Biochemist: The target is the antitoxin component of a putative toxin-antitoxin system from Bacteroidales, possibly just one domain of it. Its sequence is: MRERSRDKNRLEHMLQAIERICRYTKGKNFEDFIADDMMYYAVVKNIEILGEASNMLTEEFRQAHPKTPWKQVNGMRNYSVHEYFQVDNNVVWDVITNDLPILEQQIKEYLTEEK

The starting binder is a nanobody: DVQLVESGGGLVQPGGSLRLSCAASGRIGSIIAMGWFRQAPGKEREFIGAIRGFLGKEYYAVSEKGRFTISRDNSKNTLYLQMNSLRPEDTAVYYCAALVRYGRRLTVGTFDYWGQGTLVTVSS

A model of the two together, with the target as the first chain:
Amino acid sequence: MRERSRDKNRLEHMLQAIERICRYTKGKNFEDFIADDMMYYAVVKNIEILGEASNMLTEEFRQAHPKTPWKQVNGMRNYSVHEYFQVDNNVVWDVITNDLPILEQQIKEYLTEEK
Amino acid sequence: DVQLVESGGGLVQPGGSLRLSCAASGRIGSIIAMGWFRQAPGKEREFIGAIRGFLGKEYYAVSEKGRFTISRDNSKNTLYLQMNSLRPEDTAVYYCAALVRYGRRLTVGTFDYWGQGTLVTVSS
């Protein structure tokens, strides 16, 4: 059974993964992203890390924070494994630019609560 | 290419309910958003709502607040529209649409693929 202090560590790992993606893509546009295989794979790897950390959160924590779509976030751990060669670049870029900013704000809020 | 097929339209009495389905096939891995639009006779096609992104955020037109619910089933690549408390003015051809380009707003002019539509008639 997972402890509550481990939920805080998992949230920190999630935030770190998002921050790495932001750092890798800072000042880049879509054309830069699709032209750089190393950046692409680094981004996808951190999406997987994000999903894995989310999967390790306790069910108690997830039930207490229903604003976050945990099923979908947990699914990110399989994102690169099942769709590695079929993942559309537009979809990955939309995750970076649309989904992750929303999730980042939620994670930061939760970390403030877990002080 | 993405193919979209709507179903579930028909005749319904005022105050009734109807659930529309939109099955997606083809290059479904390229879909960023799926949405519903409708076009009443003599009017322009209007946005009802959509589901966008991996996290599945829902967007609704202000005028449809509270009566219509959009949902998706990713295992079936299907988008749903649940319509409750139907009125005669809801009579229209309902269209499913898919967006495959990043950074686009959710408007009639931005969706890339369209279904053929399904007719909903609300009449006593």

Where does it sit?

Structural biologist: On a mostly helical surface of the target that mixes nonpolar residues with acidic ones, including D94 and D99. Every structure and binding outcome here comes from computation rather than experiment. Numbering runs sequentially along each chain, with no antibody scheme.

Biochemist: Binder G53, in CDR2, grazes target D94 and D99. If we introduce G53→H, should we expect an improvement?

Structural biologist: No, expect a decline. No reliable pose emerges, so I can only infer that a ring is too bulky where glycine has no side chain.

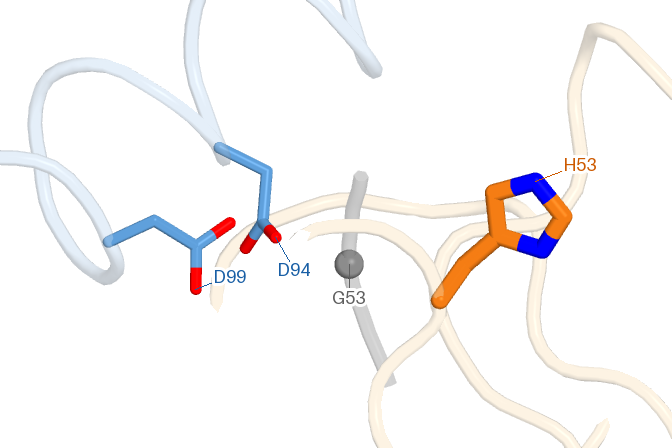
G53→H near target D94 and D99, with the old side chain gray, the new one orange and target residues blue. These views use one predicted model apiece and draw its polar contacts as dashes; some don't hold up in repeat predictions, and the text doesn't count them.

Biochemist: In CDR1, S30 rests against target D88, and I31 just reaches target V91. How would you classify S30→Y/I31→L: affinity-enhancing, affinity-reducing or neutral?

Structural biologist: Affinity-reducing, by prediction, with the binder's placement uncertain. The larger tyrosine or leucine's different branching may disturb the loop, but their effects can't be separated.

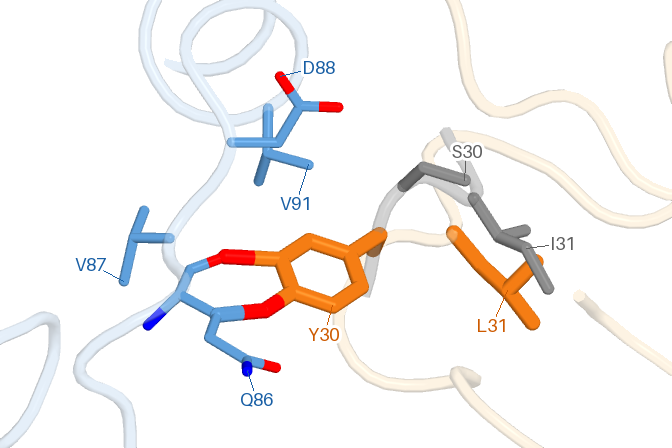
S30→Y/I31→L with target Q86, V87, D88 and V91.

Biochemist: Take those light contacts again, binder I31 with target V91 and binder G53 with target D94 and D99. Does I31→V/G53→R give a better or a worse binder?

Structural biologist: A worse one is predicted, so the start remains the current lead. There is no dependable pose. Arginine might seem suited to the aspartates, but its bulk could outweigh its charge, and the valine may contribute too.

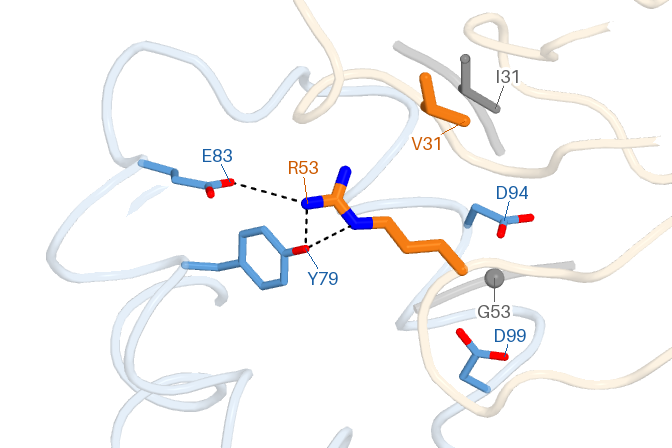
I31→V/G53→R with target Y79, E83, D94 and D99.

Biochemist: L55, in CDR2, lies against target P69, M76 and D99. Does L55→M make a better binder?

Structural biologist: Yes, a far better one in the prediction, and it becomes the current lead. M55 keeps target P69 and D99, trades M76 for I102 and L103, and makes a backbone hydrogen bond to D99. Binder F54 also settles against target D99, while binder S30 eases off target D88. Methionine's flexible, unbranched chain probably fits this nonpolar patch better.

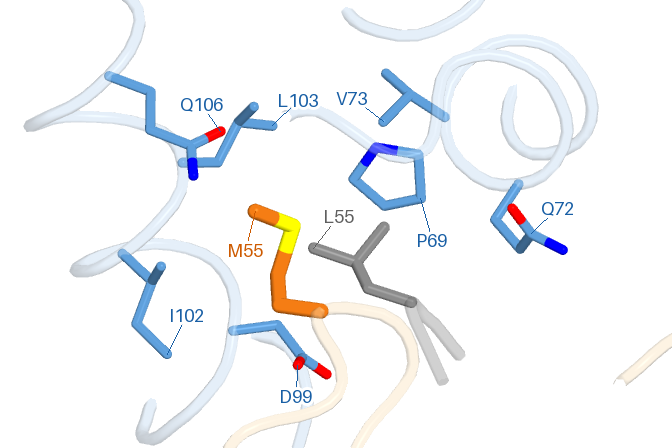
L55→M among target P69, D99, I102 and L103.

Biochemist: R52, also in CDR2, forms a salt bridge with target D94 and leans on N98, while binder M55 fills that patch. Quick check on R52→Y/M55→R: gain, loss or wash?

Structural biologist: A large predicted loss, without a trustworthy pose. Removing a salt bridge and pushing a charge among nonpolar residues are both plausible causes.

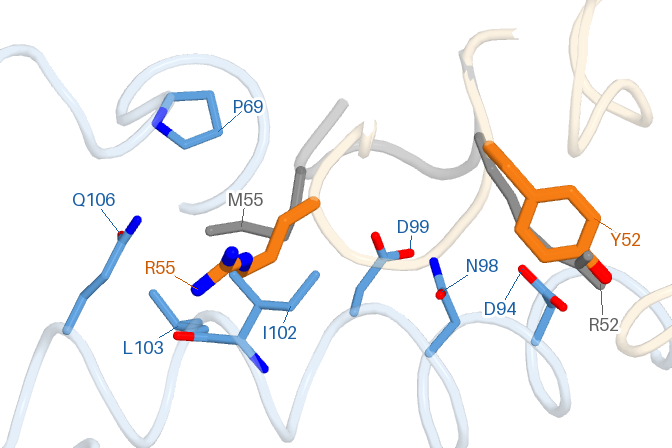
R52→Y/M55→R laid onto the earlier design's pose, near target P69, D94, N98 and I102.

Biochemist: Binder F54 contacts target Q72, M76, V95 and D99, with a backbone hydrogen bond to D99. Should we expect F54→I to help?

Structural biologist: Yes, improvement is expected, and the swap carries forward. I54 keeps the hydrogen bond and all those neighbors except target V95. The contacts don't explain the gain, though a smaller nonpolar side chain may sit more comfortably.

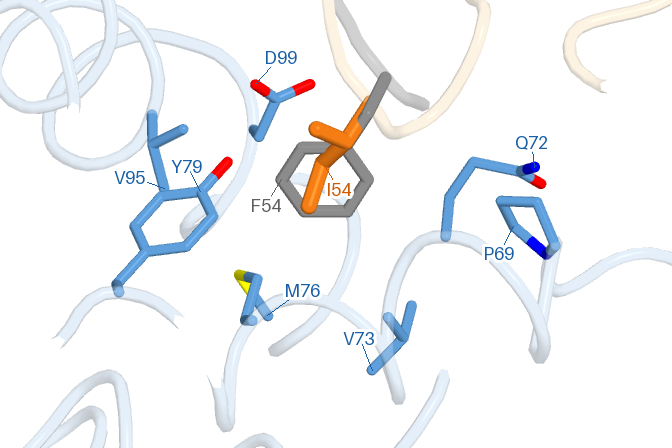
F54→I with target Q72, M76, V95 and D99.

Biochemist: Binder G53 now brushes target D99. Y102, in CDR3, lies against target F30, N90 and W93, with a backbone hydrogen bond to N90. How does G53→E/Y102→K classify?

Structural biologist: As strongly affinity-reducing in the prediction, with no clear placement. Glutamate would bring bulk and negative charge beside an aspartate, and lysine would put a charge against aromatic rings. Either could be responsible.

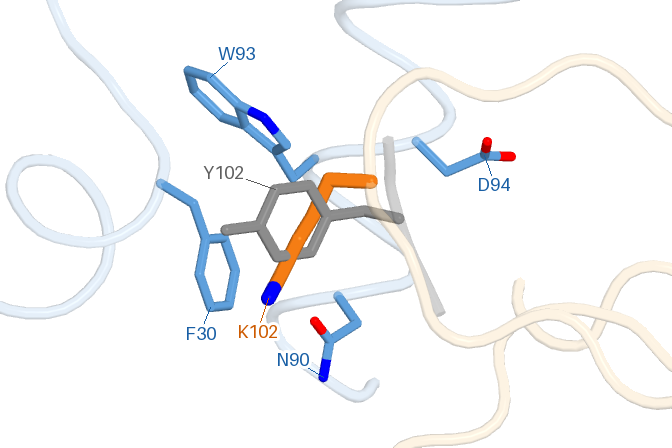
The Y102→K swap with target F30, N90, W93 and D94.

Biochemist: I32, in CDR1, nestles against target N90, V91 and D94, and binder I54 against target Q72, M76 and D99. Is the binder better or worse with I32→K/I54→T?

Structural biologist: Far worse, as modelled, and the pose is unresolved. Both swaps make a nonpolar contact residue more polar, which probably costs packing, but neither is tested alone.

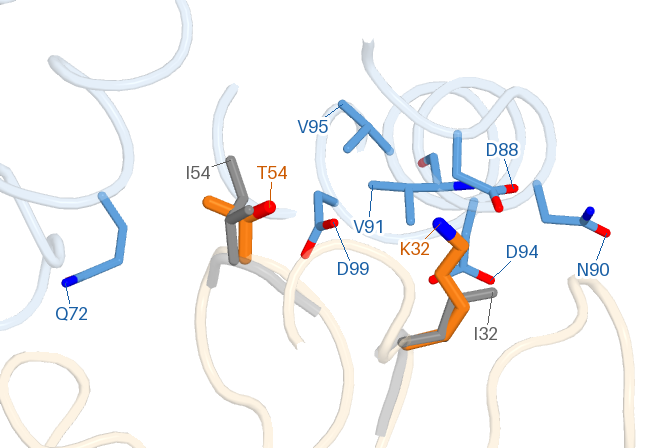
I32→K/I54→T laid onto the earlier design's pose, near target Q72, N90, V91, D94 and D99.

Biochemist: Binder M55 touches target P69, D99, I102 and L103, and binder Y102 covers target F30, N90 and W93. Does M55→L/Y102→E improve things?

Structural biologist: No, it is predicted to be worse. Both positions keep their neighbors, but E102 loses the backbone hydrogen bond to target N90, while binder S30 and V100 gain such bonds. The earlier preference for methionine implicates leucine, and glutamate may also suit the aromatic surface poorly.

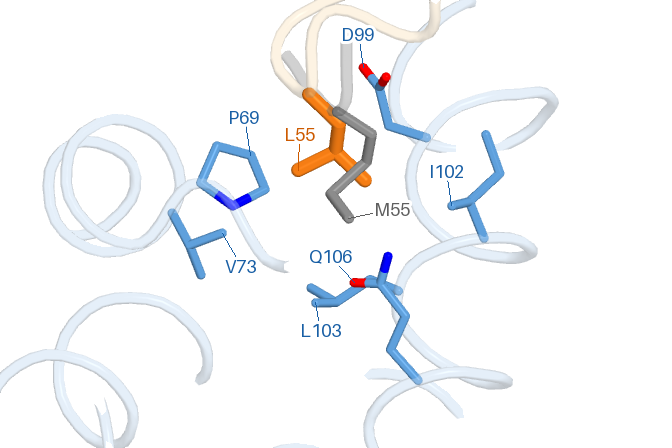
The M55→L swap with target P69, D99, I102 and L103.

Biochemist: Next to binder Y102, still on target F30, N90 and W93, binder G103 skims target D94. Y102→V/G103→N: gain, loss or wash?

Structural biologist: A predicted gain, making this the current lead. V102 keeps tyrosine's partners and the backbone hydrogen bond, and N103 lightly meets target F30 and W93. A ring is apparently dispensable at 102, but the contacts don't reveal which swap helps.

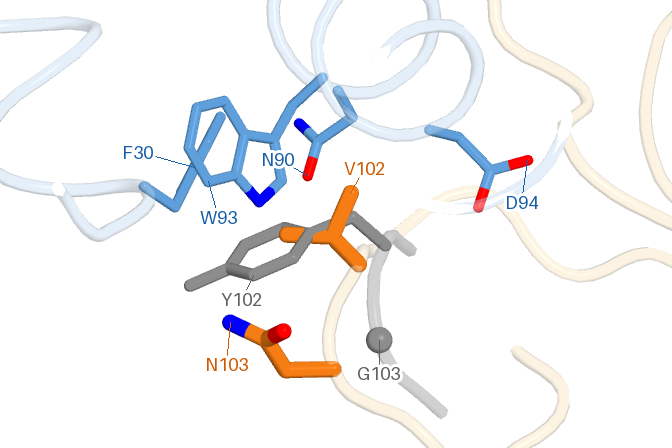
Y102→V/G103→N with target F30, N90, W93 and D94.

Biochemist: Binder R52 still pairs with target D94 and rests on N98. If we introduce R52→Q, should the binder improve?

Structural biologist: No, expect a decline. Glutamine offers target D94 a hydrogen bond in place of the salt bridge and leaves N98. The backbone bond to target N90 also shifts from binder V102 to V100. This lone swap suggests that arginine's charge and reach matter.

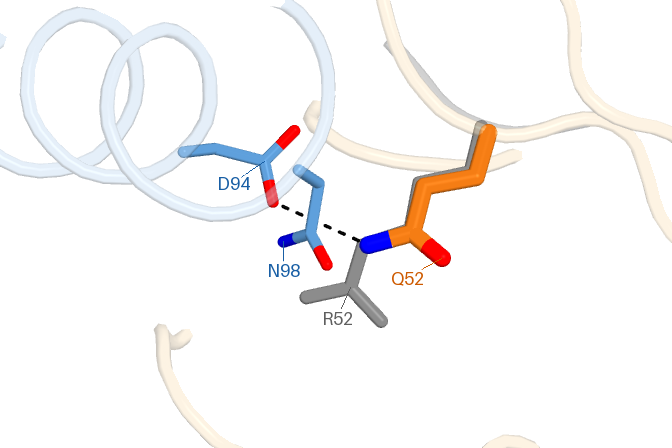
R52→Q beside target D94 and N98.

Biochemist: Binder S30 sits at the fringe of target D88 and V91, and binder R52 has its salt bridge to target D94. Is S30→H/R52→N enhancing, reducing or neutral?

Structural biologist: Predicted affinity falls sharply. H30 rests on target D88 and hydrogen-bonds to it, but N52 scarcely reaches target D94 and N98. The lost salt bridge probably outweighs anything histidine adds.

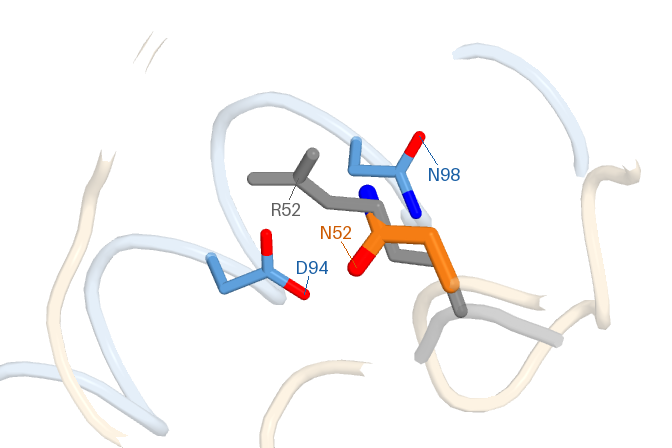
The R52→N swap beside target D94 and N98.

Biochemist: Binder V102 contacts target F30, N90 and W93, while R105, also in CDR3, has no lasting target contact. Better or worse with V102→Y/R105→E?

Structural biologist: Better, by prediction, and both swaps join the current lead. Y102 retains valine's contacts, adds target D94 and hydrogen-bonds to target T97. Binder Y59 gains a hydrogen bond to target N98. E105 has no steady partner, so tyrosine is the tempting explanation, but the charge reversal could also matter.

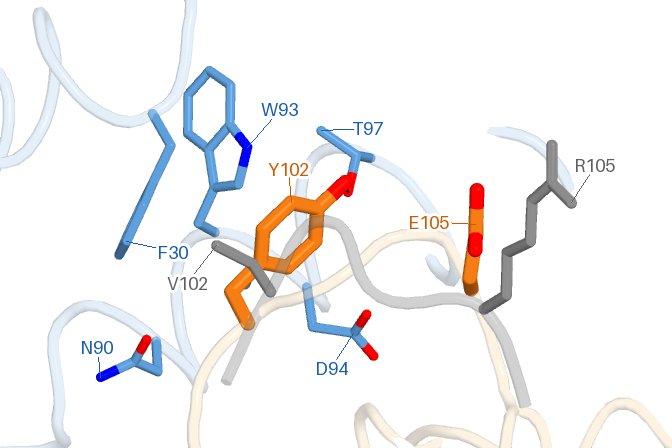
V102→Y/R105→E with target F30, N90, W93, D94 and T97.

Biochemist: Binder S30 still only grazes target D88 and V91. Does S30→L make a better binder?

Structural biologist: No, the prediction is about the same, so serine stays. Leucine lies against target D88, but a nonpolar side chain presumably gains little from a charged loop residue.

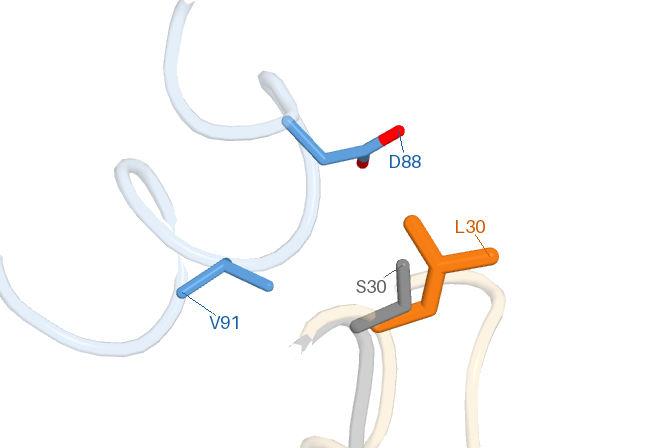
S30→L near target D88 and V91.

Biochemist: Binder G53 is now just within reach of target D94, N98 and D99. G53→F: gain, loss or wash?

Structural biologist: A large computed loss, with no convincing pose. As with histidine, the likely problem is lack of room, although the loop may also need glycine's backbone flexibility.

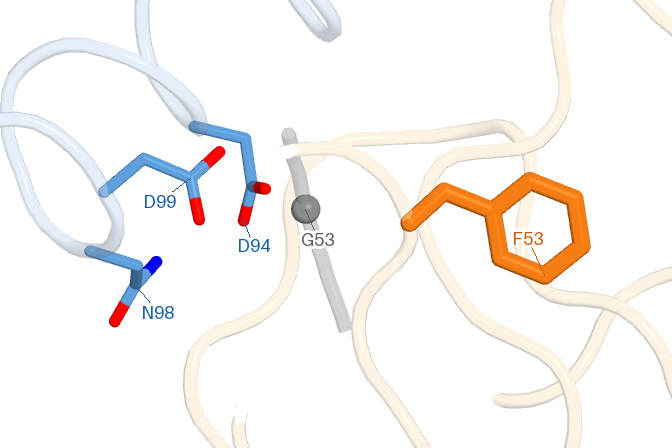
G53→F near target D94, N98 and D99.

Biochemist: Binder M55 sits among target P69, D99, I102 and L103, and V100, in CDR3, brushes target N90. Should we expect an improvement from M55→Q/V100→D?

Structural biologist: No, expect a steep decline, and the binder can't be placed reliably. Glutamine is about methionine's size, but its amide probably suits the nonpolar patch poorly. Aspartate could separately unsettle CDR3.

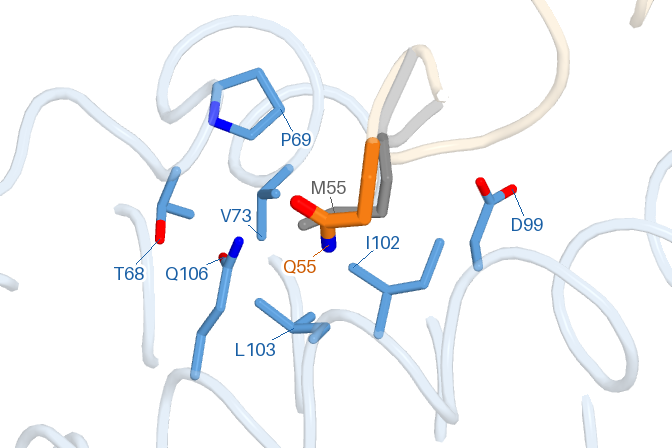
The M55→Q swap laid onto the earlier design's pose, among target P69, D99, I102 and L103.

Biochemist: Which design ranks best overall?

Structural biologist: The one carrying F54→I/L55→M/G103→N/R105→E, with its original tyrosine restored at 102. It is predicted to bind far better than the start, and its modelled interface is confident. Its sequence is: DVQLVESGGGLVQPGGSLRLSCAASGRIGSIIAMGWFRQAPGKEREFIGAIRGIMGKEYYAVSEKGRFTISRDNSKNTLYLQMNSLRPEDTAVYYCAALVRYNRELTVGTFDYWGQGTLVTVSS

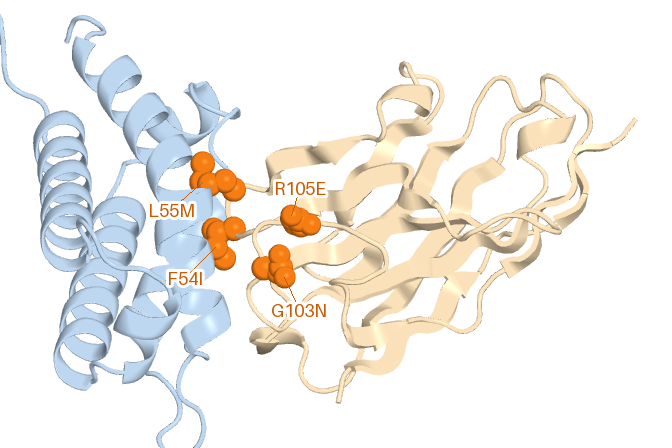
The whole final complex, with the target pale blue, the binder pale orange and side chains that differ from the start as orange spheres.

Biochemist: So what does this target want from a binder?

Structural biologist: In CDR2, the predictions favor arginine at 52 to pair with target D94, glycine at 53, isoleucine over phenylalanine at 54, and methionine at 55 against target P69, I102 and L103. Binder 54 and 55 both make backbone hydrogen bonds to target D99, while binder K57 rests on target I102 and binder Y59 bonds to target N98.

They also favor an uncharged side chain, tyrosine or valine, at binder 102 against target F30 and W93, with tyrosine able to reach T97. Binder I32 supplies packing against target N90, V91 and D94, whereas extra bulk at binder 30 shows no benefit.

They disfavor enlarging binder G53 or replacing R52 with a neutral residue. Charges at binder 32, 100 or 102 and polar side chains at 54 or 55 also look unfavorable, though that evidence comes only from paired swaps.